# Designing a nanobody against the nucleoid-associated protein DRG37_04455

This site on the bacterial protein DRG37_04455 poses a problem of mixed chemistry. Nonpolar side chains lie among acidic and basic ones on a helical surface, next to a glycine-rich loop that offers mostly backbone. A binder has to cover the greasy parts without burying charged or polar groups that have no partner.

Target sequence: MCAKAGLDRNVVLLFYQCMSFNMNELLTQLKNIQSRIKEIQARLGDKTVDAEAGGGMVRVTLTGRQELKEIKLDPICVDKRDIPMLEDLILAAVNQGIKKSRELASEELKDLAGGLPIPIDLF

Starting nanobody (VHH): QVQLQESGGGLVQAGGSLRLSCAASGSIPSNDLAGWYRQAPGKQREFVAISPGGRTMYAGSVKGRFTISRDNAKNTVYLQMNSLEPEDTAVYYCNVDKGGGSYWGQGTQVTVSA

Predicted starting complex, target first:
Amino acid sequence: MCAKAGLDRNVVLLFYQCMSFNMNELLTQLKNIQSRIKEIQARLGDKTVDAEAGGGMVRVTLTGRQELKEIKLDPICVDKRDIPMLEDLILAAVNQGIKKSRELASEELKDLAGGLPIPIDLF
Amino acid sequence: QVQLQESGGGLVQAGGSLRLSCAASGSIPSNDLAGWYRQAPGKQREFVAISPGGRTMYAGSVKGRFTISRDNAKNTVYLQMNSLEPEDTAVYYCNVDKGGGSYWGQGTQVTVSA
Repeated sequence: MCAKAGLDRNVVLLFYQCMSFNMNELLTQLKNIQSRIKEIQARLGDKTVDAEAGGGMVRVTLTGRQELKEIKLDPICVDKRDIPMLEDLILAAVNQGIKKSRELASEELKDLAGGLPIPIDLF
Repeated sequence: QVQLQESGGGLVQAGGSLRLSCAASGSIPSNDLAGWYRQAPGKQREFVAISPGGRTMYAGSVKGRFTISRDNAKNTVYLQMNSLEPEDTAVYYCNVDKGGGSYWGQGTQVTVSA
């Protein structure tokens, strides 16, 4: 459809320039996406979520990158005769915190995603 | 997507008994943390009983009088309350931690008269 006879040298040169422009455009878009991901990762590290278990007997704080920042225990849940109960409370609080941290990350990625499937685990 | 509905509250005289029920709209695996909390007027919500995976822990004020239990086939958590005292008057809430989420019911009123 778009073939043009008699301009093979000029058509090849123009096609090469179009391919170079498209590659440069692609590389620029990739660099912009990388910069946006880096910015989001930094913002997530500065944000926190809180979670608790046992009506507040265990409270945890995580960053938006799923990093534990703080664990607070109410002394009522610390009993040397029942360590498994304490472990269960801590597990419950931490798992809830991880879910909240992933939700926070998902909200931050919505603007970047624009149709891109970006796994939350990359952060 | 777990919805919790408490029932079984009401008015009872001191020394009486009540059984609270908390029906869940989804399954409650045996390893999930289930518990009961209460809030008296003008006071902070306080822990009453929890039951992670068949283990139980009770507030000192109810130990020996209250029993938490679960029926996973009915997706229901219970609180059997015996030897009730006027100080047990409160709105009772159930709580279930499931799949990283924490779910609360709307509460049921328990009133213990002297």

All structures and changes in binding described here are computed, not measured. Residues are numbered sequentially along each chain, not by an antibody scheme. Every substitution is in the binder, and each round builds on the running best and is compared with it.

## Round 1: G53->R

G53 lies in CDR2, and its contacts are unknown because the starting design has no reliable pose. The substitution brings a predicted gain and becomes the running best. R53 lies against target D88 and forms a salt bridge with it. This charge pair probably gives the loop an anchor that glycine cannot supply.

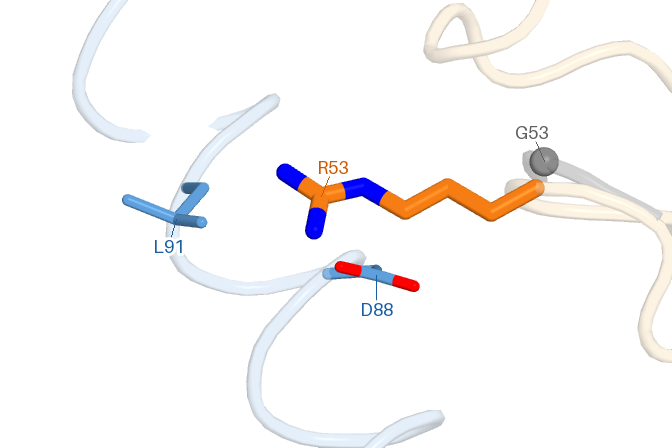
G53->R near target D88 and L91, with the old side chain in gray, the new one in orange and target residues in blue. These views use one predicted model apiece and draw its polar contacts as dashes; the description keeps to bonds found in a majority of the models.

## Round 2: G100->N

G100, in CDR3, only grazes target N95, Q96 and K99. Predicted binding is about the same, so glycine stays. N100 brushes Q96 and K99, apparently finding no firm partner for its amide.

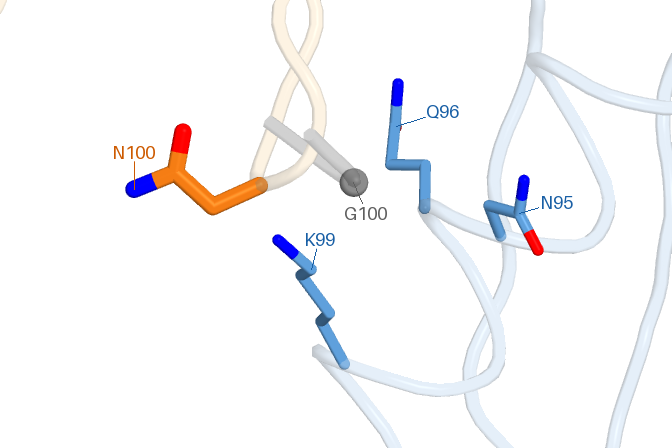
G100->N beside target N95, Q96 and K99.

## Round 3: P52->F and G100->I

P52, in CDR2, rests on target M85 and D88, while G100 skims target N95, Q96 and K99. The pair scores level with the running best and is not kept. F52 extends the packing to target A92, and I100 lies against K99 with a backbone hydrogen bond to Q96. Binder R55, however, loses its hydrogen bond to the backbone of target P84, so the gains may be offset.

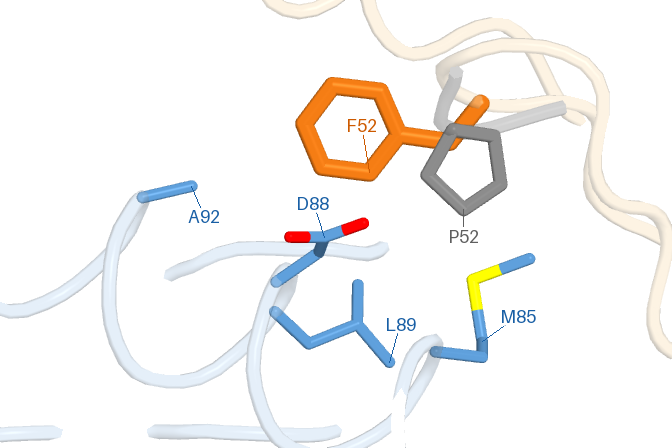
P52->F with target M85, D88, L89 and A92.

## Round 4: L33->K and D97->Q

L33, in CDR1, sits against target L89, and D97, in CDR3, against target A92. The result is a large predicted loss, and the pair is dropped. No dependable pose remains. A lysine charge would suit the nonpolar L89 poorly, but either substitution could be responsible.

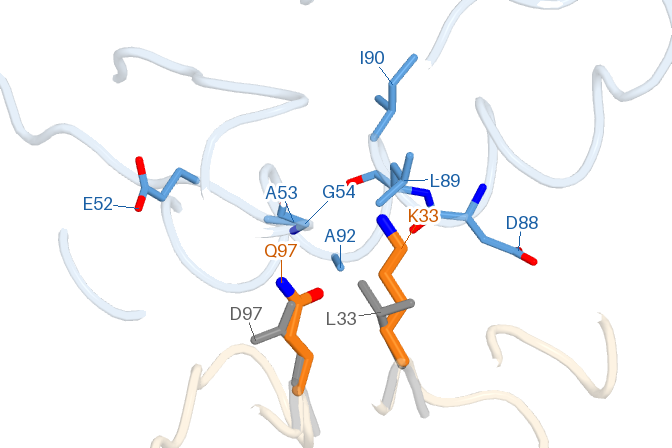
L33->K and D97->Q laid onto the earlier design's pose, near target A53, G54, L89 and A92.

## Round 5: G99->D

G99, in CDR3, has no lasting contact with the target. The model finds little difference, and the running best stands. D99 only just reaches target K99, probably too loosely for the opposite charges to help.

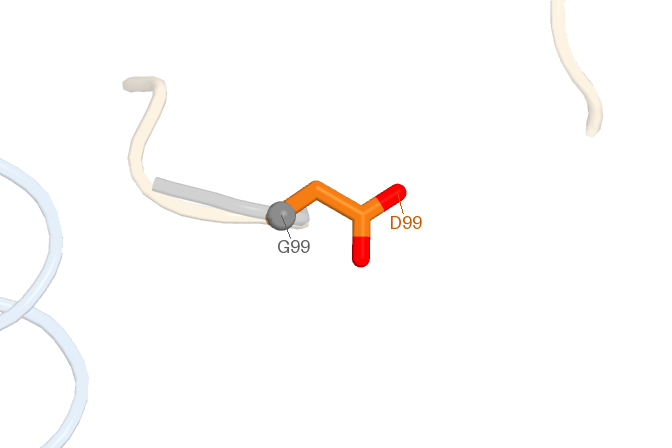
G99->D, with no target residue near enough to be drawn.

## Round 6: I50->R and D97->E

I50, in CDR2, nestles against target M85 and L89, and D97 touches target A92. By the model, this variant is less likely to bind, and it is set aside. Its pose is unresolved. Arginine may be a poor match for that hydrophobic patch, or glutamate too long for position 97.

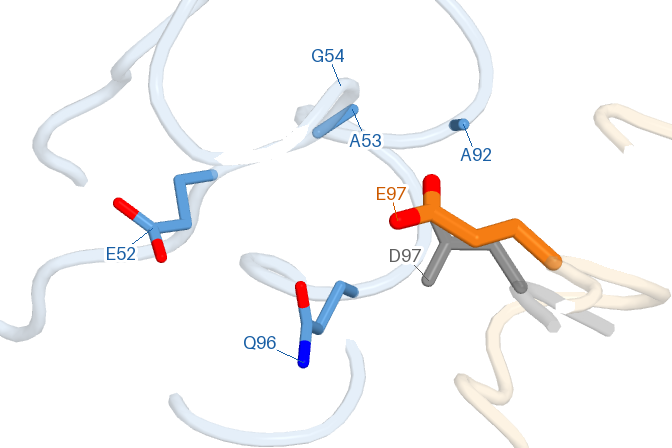
D97->E with target E52, A53, G54, A92 and Q96.

## Round 7: R55->T and Y103->W

R55, in CDR2, leans on target P84, hydrogen-bonds to its backbone and forms a salt bridge with target D88. Y103, in CDR3, brushes target K99. Predicted binding hardly moves, and neither substitution is kept. T55 merely grazes target D82 and M85, and W103 makes no consistent contact. The R55 contacts therefore seem dispensable in this design.

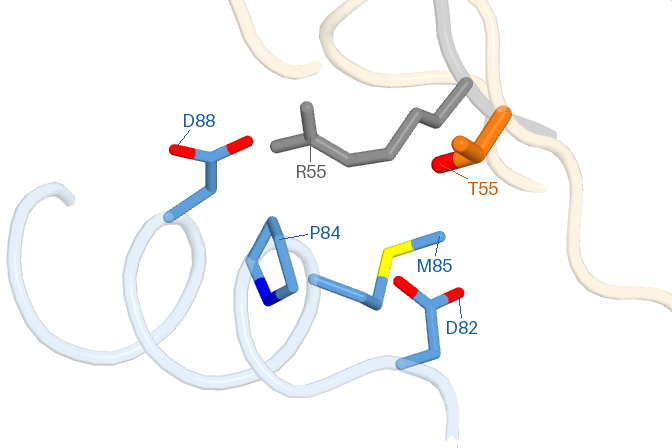
R55->T near target D82, P84, M85 and D88.

## Round 8: N31->S and G101->D

N31, in CDR1, has no steady partner, and G101, in CDR3, lightly touches target K99. The score is essentially unchanged, so the running best remains. S31 also stays clear of the target, while D101 lies along K99 and forms a salt bridge. An exposed charge pair may earn little more than it costs in lost hydration.

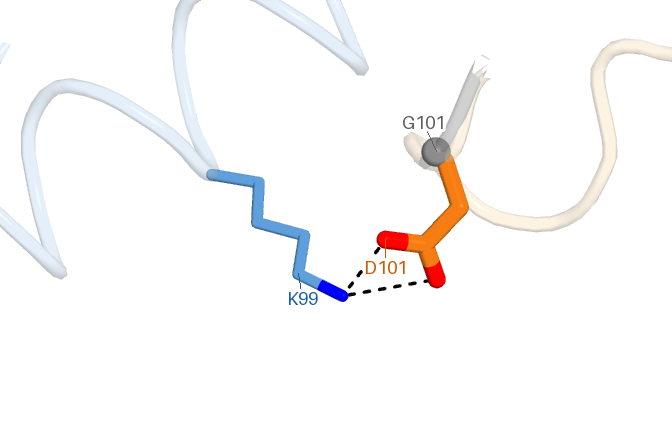
G101->D beside target K99.

## Round 9: Y103->R

Y103 makes only a glancing contact with target K99. Predicted binding is weaker, and tyrosine stays. The model cannot place the variant with confidence. Repulsion from K99 is one possible cause, and loss of an aromatic ring that supports CDR3 is another. Both fit the tolerance of tryptophan in round 7.

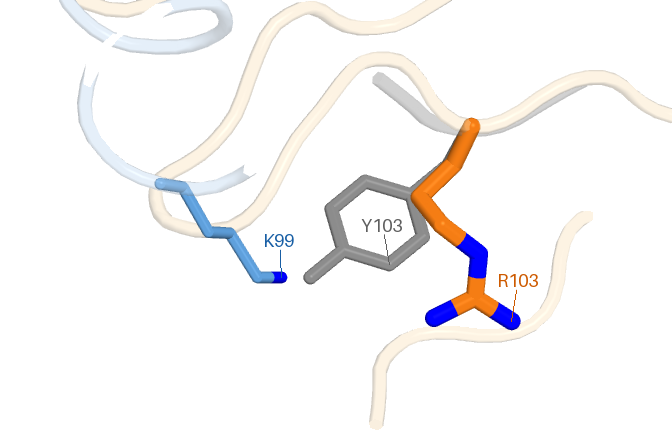
Y103->R laid onto the earlier design's pose, near target K99.

## Round 10: R55->H

R55 engages target P84 and pairs with target D88. There is no clear predicted change, and arginine is retained. H55 still rests on P84 and hydrogen-bonds to target D82, while binder I50 gains contact with target M57. One polar interaction seems to stand in for another.

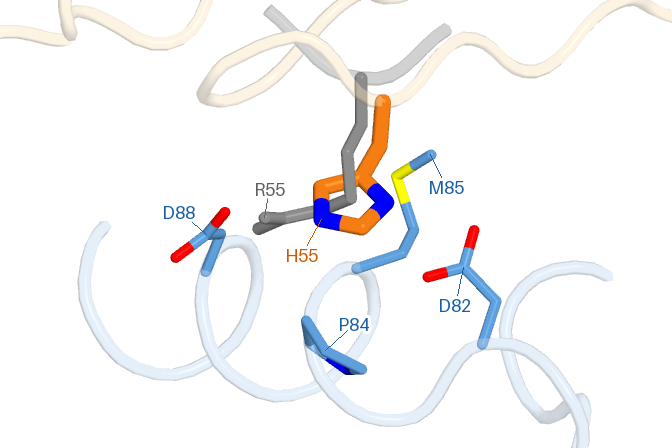
R55->H with target D82, P84, M85 and D88.

## Round 11: G101->Q

G101 lies at the fringe of target K99. The variant is comparable by the score and is not carried forward. Q101 only skims target K100. Elsewhere, binder D97 gains a hydrogen bond to the backbone of target G54 and binder Y37 loses its packing there, among other shifts that appear to cancel.

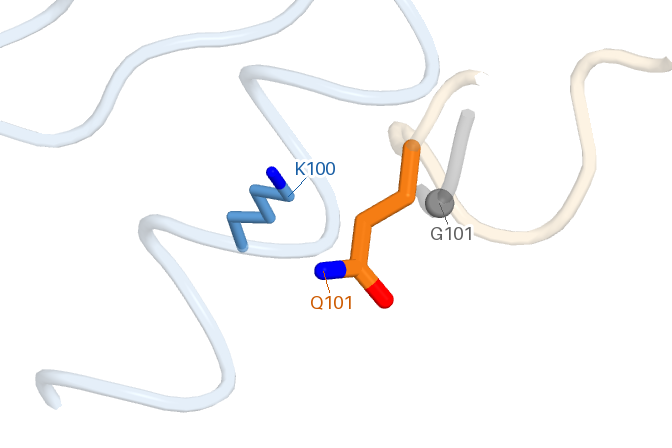
G101->Q near target K100, with the old binder laid onto the new pose.

## Round 12: R55->Y and D97->R

R55 contacts target P84 and D88, and D97 sits against target A92. Together the substitutions give a predicted loss and are discarded. No trustworthy pose emerges. Position 55 has accepted other side chains, so suspicion falls on the longer, oppositely charged R97, although tyrosine is not tested alone.

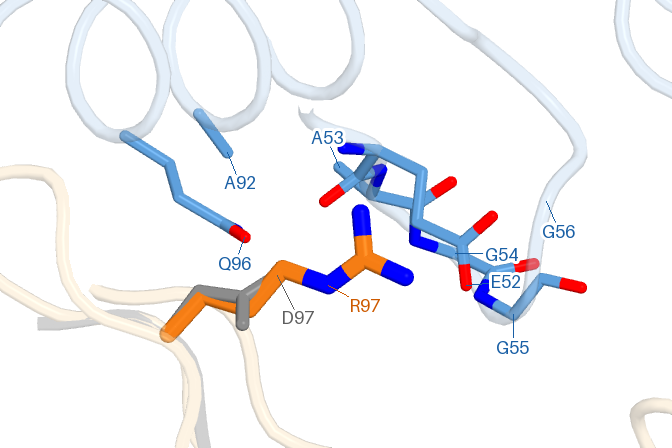
D97->R laid onto the earlier design's pose, beside target E52 through G56, A92 and Q96.

## Round 13: T56->K

T56, in CDR2, makes slight contact with target M85. Predicted binding holds steady, and threonine stays. K56 touches M85 just as lightly, suggesting that this position contributes little.

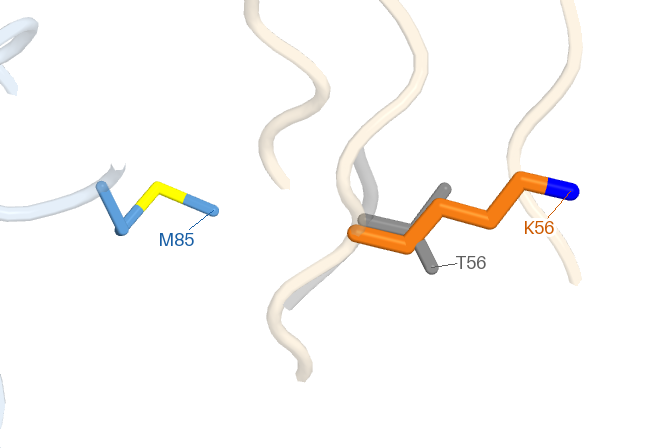
T56->K near target M85.

## Round 14: P52->S and G100->A

P52 rests on target M85 and D88, and G100 grazes target N95, Q96 and K99. This design is superior by the score and becomes the running best. S52 keeps both contacts and adds a hydrogen bond to D88, while A100 settles against N95 and K99. Binder M57 loses contact with target I76. A well-placed hydroxyl and a methyl group may fit better than the bulkier pair of round 3, though their contributions cannot be separated.

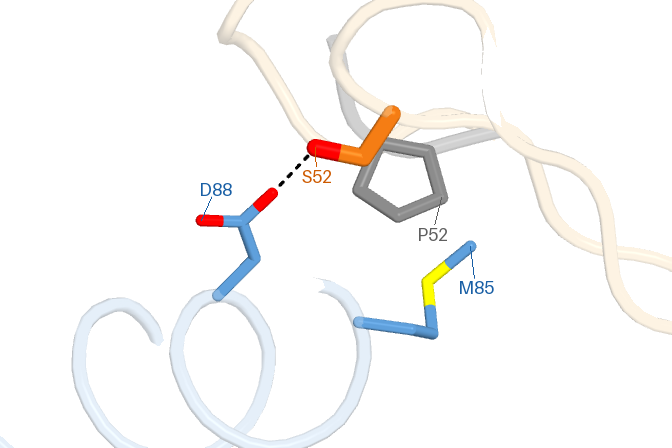
P52->S with target M85 and D88.

## Round 15: M57->K and G99->D

Binder M57, in CDR2, lies against target M57, C77 and M85, and G99 now brushes target N95. Predicted binding is stronger, and both substitutions enter the running best. K57 trades the nonpolar contacts for a salt bridge with target D79, while D99 has no steady partner. Binder D97 shifts from target A92 to A53 and hydrogen-bonds to the G54 backbone. Binder L33 gains target D88, and I50 loses target L89.

K57 is the likelier source of the gain, since G99->D alone is neutral in round 5, albeit in an earlier design.

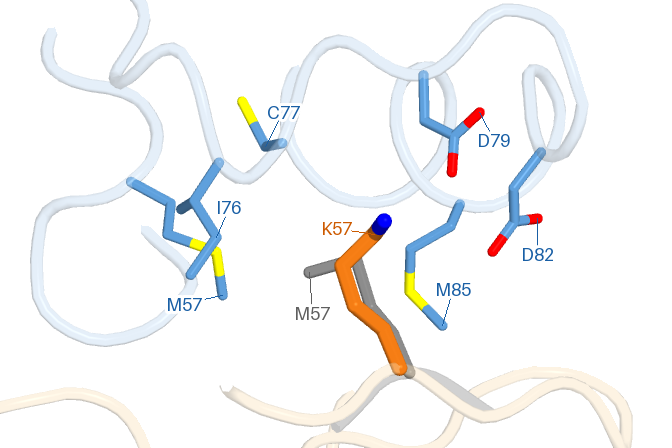
M57->K among target M57, I76, C77, D79, D82 and M85.

## Round 16: R55->W and S102->Q

R55 now forms a salt bridge with target D82 and rests on P84. S102, in CDR3, just reaches target Q96. The variant is inferior by the score and is dropped. W55 covers target P84 and M85 and hydrogen-bonds to D88, while Q102 skims target E52, A53 and Q96. Binder I50 and S52 both lose M85, and S52 loses its hydrogen bond to D88. The large ring may displace its neighbors, though Q102 could also contribute.

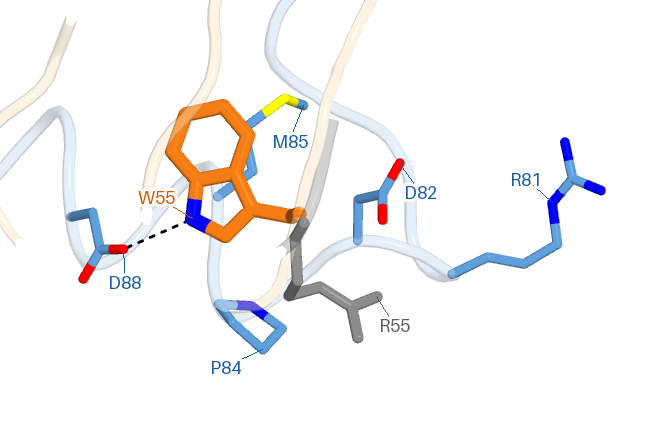
R55->W with target R81, D82, P84, M85 and D88.

## Round 17: S52->R and D97->Q

S52 touches target M85 and hydrogen-bonds to D88. D97 lies against target A53 and hydrogen-bonds to Q96 and the G54 backbone. By the model, the variant is far less likely to bind, and it is rejected.

R52 forms a salt bridge with D88 but leaves M85. Q97 keeps A53 but hydrogen-bonds to the backbone of target E52 instead. Binder I50 regains target L89, whereas L33 loses D88 and L89, and Y37 loses its hydrogen bond to G54. The longer side chains may together disturb the center of the interface.

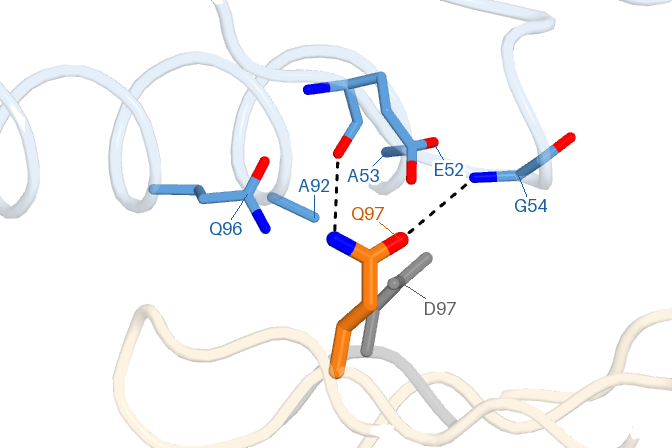
D97->Q with target E52, A53, G54, A92 and Q96.

## Round 18: S52->G and S102->A

S52 contacts target M85 and hydrogen-bonds to D88, while S102 grazes target Q96. A predicted loss follows, so both serines stay. G52 has only faint contact with M85 and D88, and A102 still brushes Q96. Binder D97 and G101 lose their hydrogen bonds to Q96. Removing the S52 hydroxyl is a plausible cause, but S102 may also help to hold CDR3 in shape.

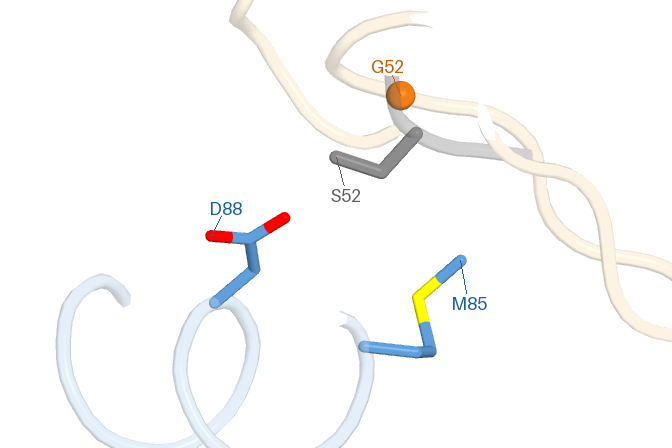
S52->G beside target M85 and D88.

## Round 19: G101->N

G101 hydrogen-bonds through its backbone to target Q96. Predicted binding is much as before, and glycine remains. N101 hydrogen-bonds to target K99 instead, apparently an even exchange.

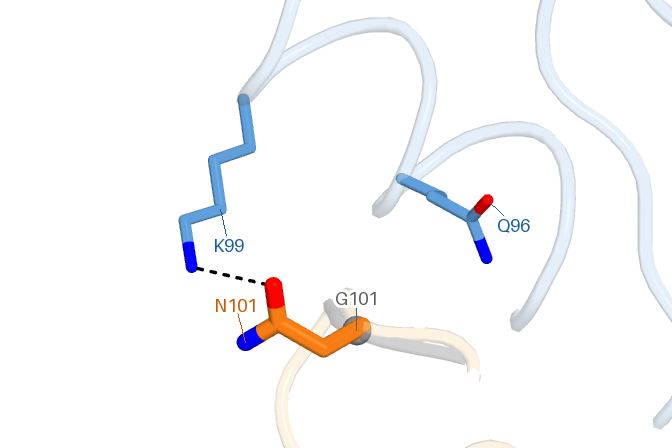
G101->N near target Q96 and K99.

## The resulting design

The best design overall comes from round 15 and carries P52->S, G53->R, M57->K, G99->D and G100->A. Its predicted binding is far stronger than that of the start, and the model has moderate confidence in the interface.

Final sequence: QVQLQESGGGLVQAGGSLRLSCAASGSIPSNDLAGWYRQAPGKQREFVAISSRGRTKYAGSVKGRFTISRDNAKNTVYLQMNSLEPEDTAVYYCNVDKDAGSYWGQGTQVTVSA

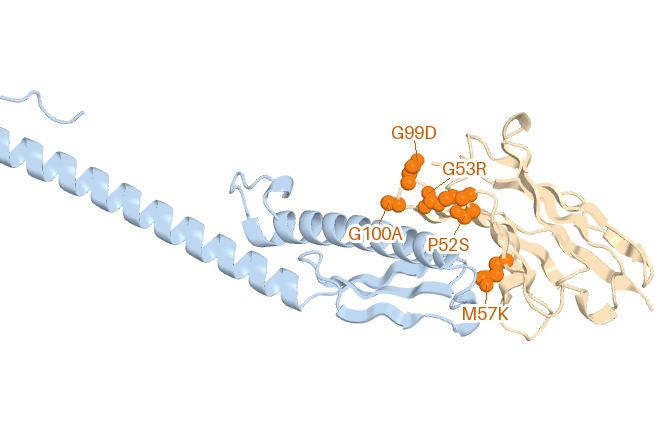
The whole final complex, with the target in pale blue, the binder in pale orange and side chains that differ from the start as orange spheres.

## What this target wants from a binder

The predictions favor a CDR2 that answers the target's acidic residues: R53 for D88, K57 for D79 and a small hydrogen-bond donor, S52, also for D88. R53 is the only substitution to give a gain on its own. R55 pairs with target D82, though position 55 is more forgiving.

They also favor keeping nonpolar binder residues at the center, with L33 against target L89 and I50 against target M57 and M85. Framework F47 covers target M57 and I76, Y37 hydrogen-bonds to the backbone of target G54 and G55, and W104 rests on G55. These framework positions are modelled contacts that no round tests.

In CDR3, the model prefers the short, acidic D97, which hydrogen-bonds to target G54 and Q96. Every variant that replaces it fares worse, although each carries a second substitution. A small A100 fits against target N95 and K99, and the G101 backbone reaches Q96.

The predictions argue against arginine at binder position 103. Less firmly, because the evidence comes from paired substitutions, they disfavor positive charge at 33 or 50, arginine or glycine at 52, large aromatic rings at 55 and longer side chains at 97. Adding polar groups at the rim, near target K99, brings no predicted benefit on its own.